Interviewer: The starting design is a 72-residue minibinder, and its target is an alpha/beta hydrolase from Enterobacterales.

The binder starts as: KTYSKEFQSLAWTVFFFALLYFREIFKVKGDNTTLDDINELIAEVRKMTGGNEELFQFFKDFIDKYFVAALN

The target sequence is: MLVTSGIPQLSYVSEGRGPLVIMLHGLLMDGKSWTDNGMSSFFSPFFHVVCPDLLGHGKSVKPHVQSLYTQENQALSIVKIMDALDYEKAHVIGYSSGAWVGLGLLNHYPERLNSAVLGGWDFSNGLPETPNGKLTFDMFISFARTTAPELTSGLSLEDEESIKCFFNELRKYTGEKEGLFPYQTPTLFWAGTSDPYYVSMAAIAEQYSLPMITGKGDHLSEINNPDKASINGIFKFIESLEG

Modelled complex:
Amino acid sequence: MLVTSGIPQLSYVSEGRGPLVIMLHGLLMDGKSWTDNGMSSFFSPFFHVVCPDLLGHGKSVKPHVQSLYTQENQALSIVKIMDALDYEKAHVIGYSSGAWVGLGLLNHYPERLNSAVLGGWDFSNGLPETPNGKLTFDMFISFARTTAPELTSGLSLEDEESIKCFFNELRKYTGEKEGLFPYQTPTLFWAGTSDPYYVSMAAIAEQYSLPMITGKGDHLSEINNPDKASINGIFKFIESLEG
Amino acid sequence: KTYSKEFQSLAWTVFFFALLYFREIFKVKGDNTTLDDINELIAEVRKMTGGNEELFQFFKDFIDKYFVAALN
């Protein structure tokens, strides 16, 4: 299928052999996050692990074309990687904005998924509200530059515009109506108990009888330094589906 | 200036807390959200920053810039 011909090719790192696992990072991060936190090396003895830099991030192209950043087009960019690697199906692990991309795969390309592990995203509400509506990019980037400058220190004004394009699509997310869960695709939720998104995710998991891996971290520490138990729980979920 | 991992984790936890706190207020009050509601948030943020005056002042300035100004 050549439906991906107009979609940018993402940069990715690849390790291991076997069934495909694609790991999707959060905003302002890149695919190296999964090497740094030990997830990639935990999986690569048993799986073909692929960690893309999402559009606008890392070594991937950084267009200022807003329509390329829609949830569907970002999901299609993952399908393009799968096609290039000759895989009909993959397991996907997404965190924060990566979970939002993973939901795009569930919604638009469910036939391409063996499973989805979705962490650190508020599927009921998306980005939080402020008195002026949902969190704005100006608020987000000001906060990030002040409190975690290493995430933004190499970010040129031009590259910041690409991150803004990505953020604008996240900002459009208004919550999923009841009919999206449960998917036929096996789905695992993942969140730390100190992540403010935990309560919302746990509520959805209970409502739809989804399994959920609970860490002890907050929004950042859960992805940057996940507990060994969380890593193993995610691995066991995916391994069990390979029969 | 580079902050510790502990400072960054606390900062992001307080950031999301502040946003989610006002999500709940906004669901009920909408345009009727008041400065008193914002001052209550600032008091909760002070507690959460645990005596870290640099972090508290950052959040107070952030809330004043983006939340208080928006009430007008």

How does the binder sit?

Designer: All structures and binding effects here are computed predictions, not measurements. The binder's helix 1 supplies most of the interface. Its W12 nestles among target F140, F143, A144 and L220, with F15 and F16 covering nearby surface. Binder Q8 hydrogen-bonds to target E150, binder S9 and T13 to D218, and binder R23 forms a salt bridge with D122. Helix 3 lies across target P131, M139, F143 and T146. Each trial alters the best design so far, the template.

Interviewer: What impact does the binder substitution F15I have on binding strength?

Designer: Predicted strength falls sharply, so the template stands. F15 rests against target L135 and F143, whereas the variant cannot be placed reliably. The shorter, branched isoleucine probably cannot fill the space that the ring occupies.

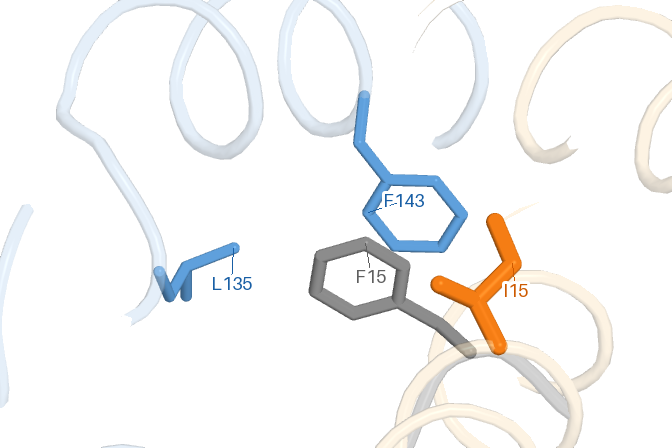
F15I, laid onto the earlier design's pose, with the old side chain gray, the new one orange, and target L135 and F143 blue. Throughout, dashed lines are the polar contacts of just the one model drawn; only those that persist from model to model count as bonds in the text.

Interviewer: Does binding get worse or better with F58I?

Designer: Far better, by prediction, and this becomes the template. In helix 3, phenylalanine touches target F143, T146 and T147, while isoleucine touches only T146. Fewer contacts don't explain a gain, though a smaller hydrophobic side chain may let its neighbours settle more comfortably.

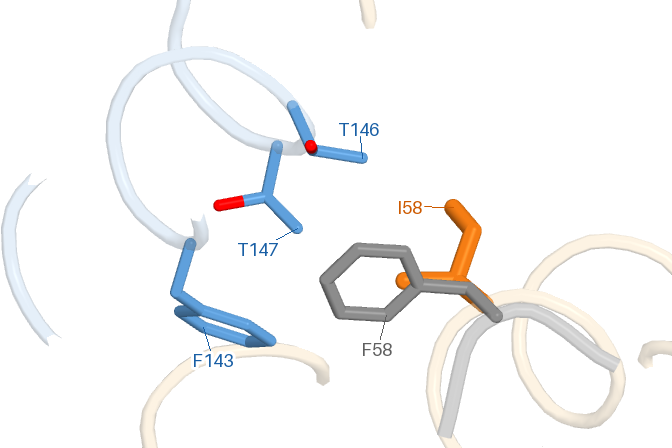
F58I beside target F143, T146 and T147.

Interviewer: How's binding affected by A11K?

Designer: Very negatively, in the model, so alanine stays. Its methyl group sits against target T147, and with lysine no dependable binding arrangement emerges. I infer that helix 1 lies too close here to admit a long side chain.

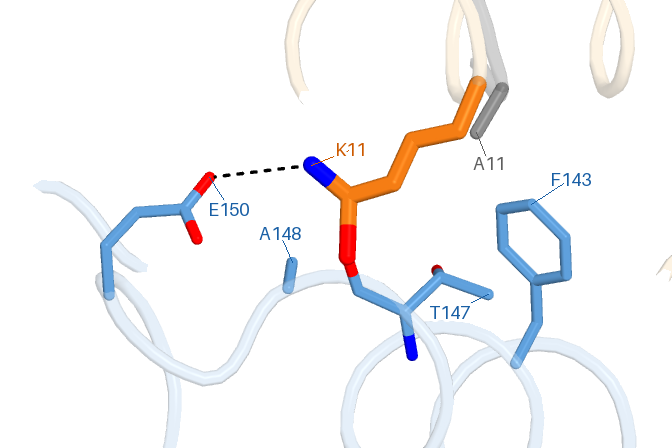
A11K with target F143, T147, A148 and E150.

Interviewer: What does Y3Q do to binding strength?

Designer: Predicted strength is about the same, and the template keeps Y3. This loop tyrosine leans on target T147, while glutamine only grazes T147 and P149. Binder F7 comes into contact with T147, which may compensate.

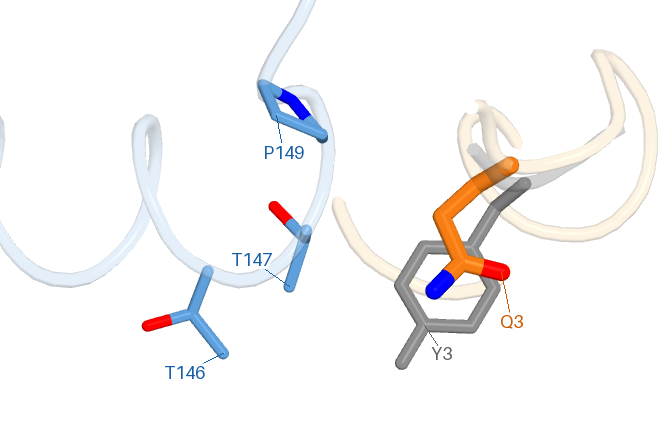
Y3Q near target T146, T147 and P149.

Interviewer: Is binding worse or better with Y66M?

Designer: Worse, the prediction says, so tyrosine stays. In the template, Y66 on helix 3 hydrogen-bonds to target D138 and S142 and lies against D138 and M139. Methionine, with neither ring nor hydroxyl, keeps only M139. Elsewhere, binder F62 gains contact with target S142, and binder F16 loses Y197.

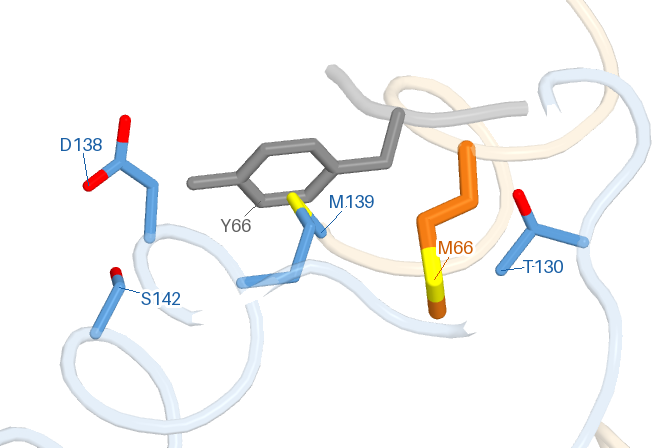
Y66M with target T130, D138, M139 and S142.

Interviewer: How does A11Y affect binding?

Designer: The computed effect is strongly negative, and the template is unchanged. Alanine's contact with target T147 gives way to a complex too uncertain to interpret. Tyrosine and lysine differ chemically but are both large, which points to a lack of room.

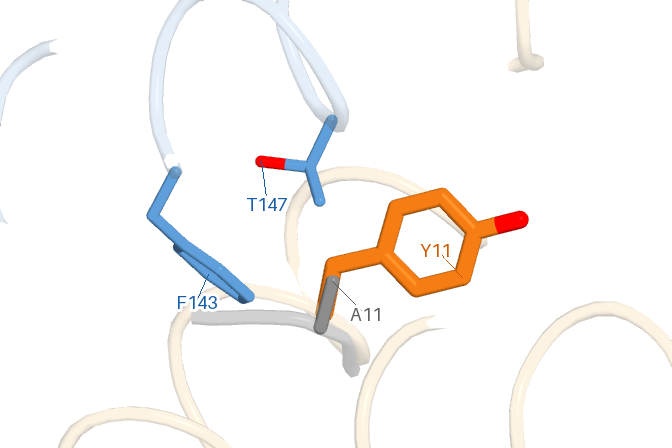
A11Y next to target F143 and T147.

Interviewer: Identify the impact of F22M.

Designer: Modelled binding strength is essentially unaffected, so methionine isn't adopted. F22 on helix 1 meets target loop residues T130 and P131, while methionine just brushes P131. Binder F67 picks up T130, perhaps offsetting that, although binder F16 and Y66 lose some packing.

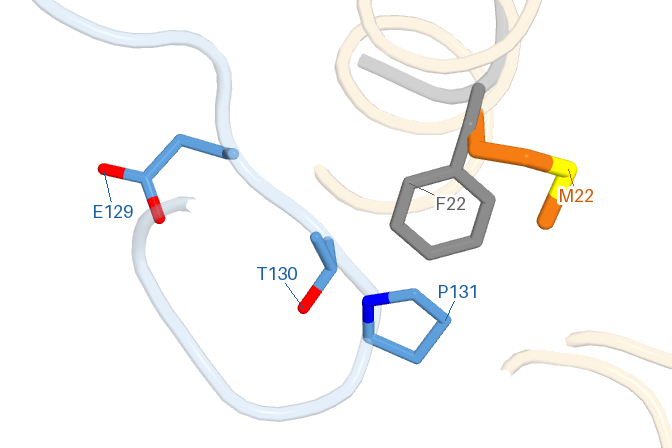
F22M beside target E129, T130 and P131.

Interviewer: Does F16D make binding worse or better?

Designer: Worse, as modelled, so F16 remains. Its ring contacts target P196, Y197 and H219. Aspartate keeps the first two, and binder L20 also reaches Y197. The likely cost is replacing a broad nonpolar surface with a small charged group that prefers water.

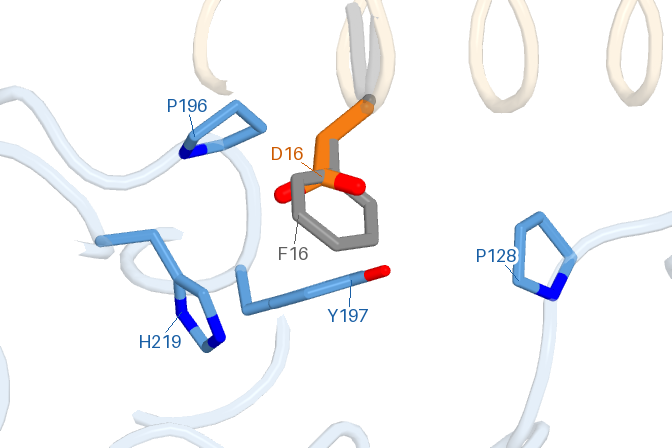
F16D among target P128, P196, Y197 and H219.

Interviewer: How's binding affected by F62E?

Designer: It isn't, really, in the prediction, and the template stands. This helix 3 position trades packing against target M139 and F143 for a hydrogen bond to S142. Binder F15 takes up M139, while binder Y66 swaps its bonds to the D138 and S142 side chains for one to the D138 backbone. These shifts may roughly cancel.

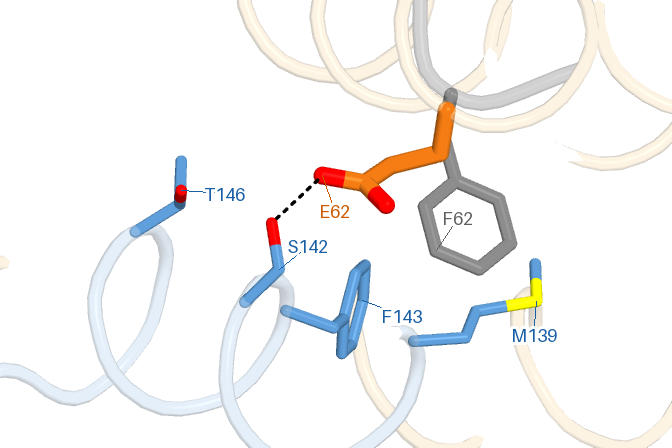
F62E with target M139, S142, F143 and T146.

Interviewer: What is the impact of Y66A?

Designer: Predicted binding strength decreases, so Y66 is kept. Alanine gives up the hydrogen bonds to target D138 and S142 and only skims P131, N132 and M139. Since methionine also falls short, tyrosine's ring, its hydroxyl or both appear useful.

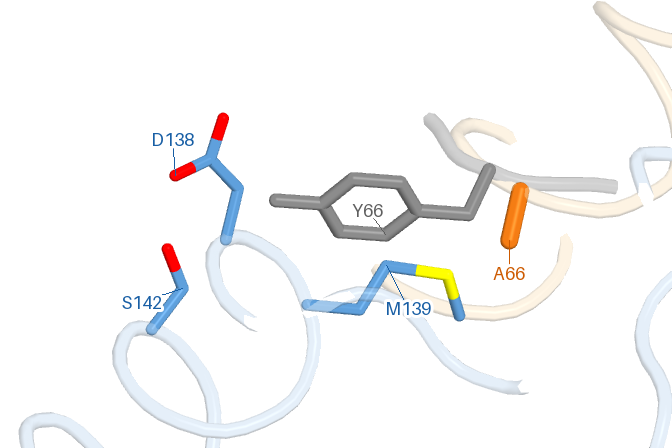
Y66A near target D138, M139 and S142.

Interviewer: Is the F22Y variant worse or better at binding?

Designer: Better, by computation, and it becomes the template. Tyrosine preserves the contacts with target T130 and P131 and adds E129. A ring with a polar tip plausibly suits this partly polar loop. The gain comes even though binder Y66 loses its packing against D138 and its bond to S142.

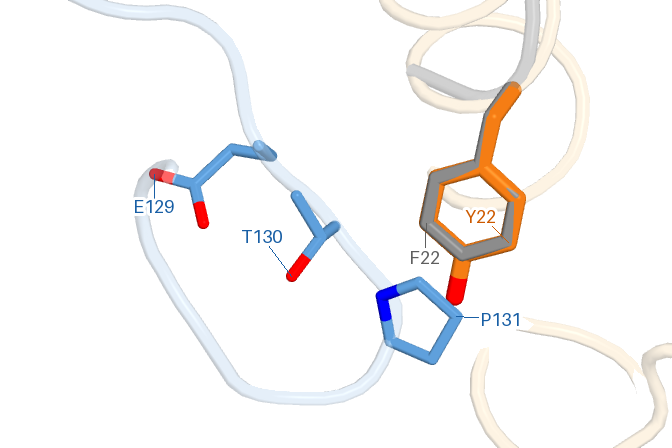
F22Y alongside target E129, T130 and P131.

Interviewer: How do A11N and F62M together affect binding?

Designer: Very negatively, the model indicates, and neither is carried forward. Asparagine still touches target T147 and adds a hydrogen bond to its backbone, while methionine retains phenylalanine's contacts with M139 and F143. Binder W12 loses its own bond to T147, though binder S9 and T13 gain bonds elsewhere. Crowding at position 11 would fit the earlier trials, but this one cannot separate the substitutions.

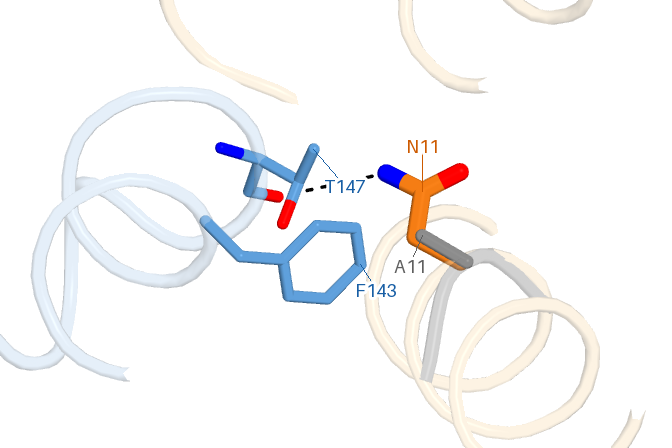
A11N beside target F143 and T147.

Interviewer: Identify the impact of R23I combined with Y66H.

Designer: Expected binding strength drops steeply, so the template holds. Isoleucine replaces arginine's salt bridge to target D122 with packing against E129 and T130. Histidine keeps target M139 but lacks tyrosine's hydrogen bond to D138. Both helices give up a polar interaction, and either loss could contribute.

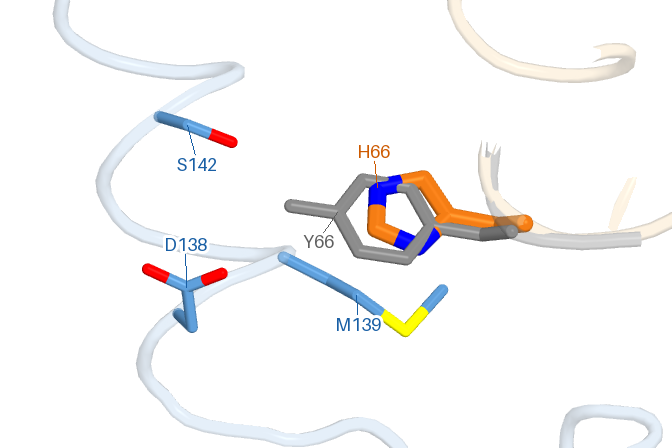
Y66H with target D138, M139 and S142.

Interviewer: Does binding get worse or better with W12F?

Designer: Most likely neither, going by the prediction, so W12 stays. Phenylalanine holds target F143, A144 and L220 but loses F140 and the hydrogen bond to T147. Binder F15 now reaches F140, and binder I58 reaches T147. A smaller aromatic ring seems sufficient when neighbours share the work.

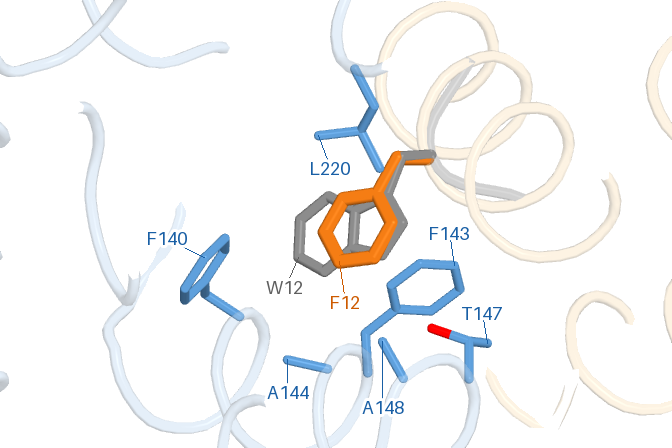
W12F among target F140, F143, A144, T147 and L220.

Interviewer: How's binding affected by I58H?

Designer: Negatively, in the computed comparison, and isoleucine remains. Both side chains touch target T146, so the contacts offer no explanation. With histidine and phenylalanine each trailing isoleucine, this spot may prefer a compact aliphatic group to a ring.

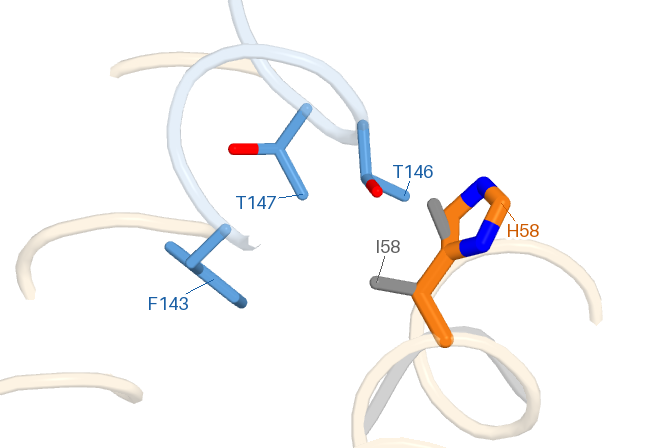
I58H near target F143, T146 and T147.

Interviewer: What do F26L and F59M together do to binding strength?

Designer: Predicted strength increases, and both enter the template. F26 has no consistent target contact, whereas leucine reaches E129 from helix 1. On helix 3, methionine meets target F143 just as phenylalanine does. Binder F67 gains T130, while binder F16 loses H219 and binder L19 loses L135. The less rigid side chains may fit more easily, but neither can be credited alone.

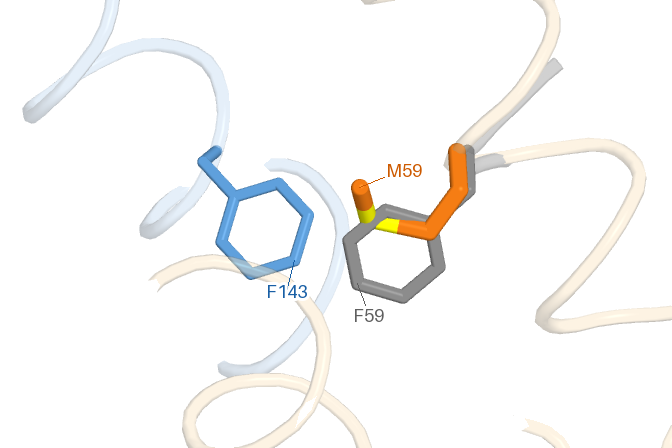
F59M against target F143.

Interviewer: Is binding worse or better with R23L?

Designer: Worse, according to the model, so arginine stays. Leucine touches target E129 but cannot form the salt bridge with D122, and several other packing contacts shift. The isoleucine variant also lacks that bridge, supporting the inference that the charge pair matters.

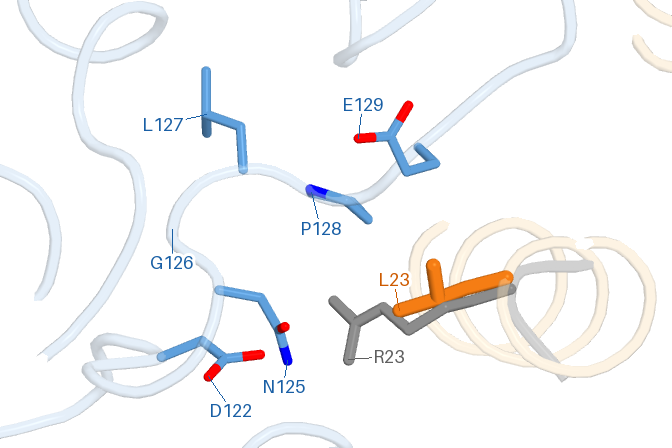
R23L with target D122, N125, P128 and E129.

Interviewer: Which design comes out best overall?

Designer: The one carrying F22Y, F26L, F58I and F59M. It is predicted to bind far better than the start, with a confidently modelled interface.

Its sequence is: KTYSKEFQSLAWTVFFFALLYYREILKVKGDNTTLDDINELIAEVRKMTGGNEELFQIMKDFIDKYFVAALN

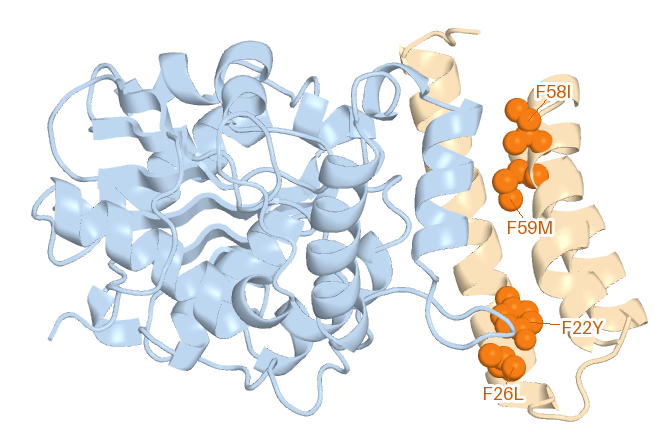
The whole final complex, with the target pale blue, the binder pale orange, and the side chains that differ from the start as orange spheres.

Interviewer: So what does this target want from a binder?

Designer: The predictions favor an aromatic face on helix 1: tryptophan or phenylalanine at binder position 12 against target F143, A144 and L220, phenylalanine at 15 against L135 and F143, and phenylalanine at 16 against P196 and Y197. Around that core, they favor a small alanine at 11 beside target T147, arginine at 23 to pair with D122, and tyrosine at 22 along the loop from E129 to P131.

On helix 3, they favor isoleucine at 58 against target T146 and tyrosine at 66 over M139. That tyrosine's hydrogen bonds are absent from the final model, so their importance is uncertain. Methionine at 59 and helix 1's leucine at 26 are supported only as a pair, while positions 3 and 62 each tolerate the polar replacement tried alone.

The predictions argue against enlarging position 11, trading the rings at 15, 16 or 66 for smaller or nonaromatic groups, putting a ring at 58, or giving up the charge at 23 for hydrophobic contact.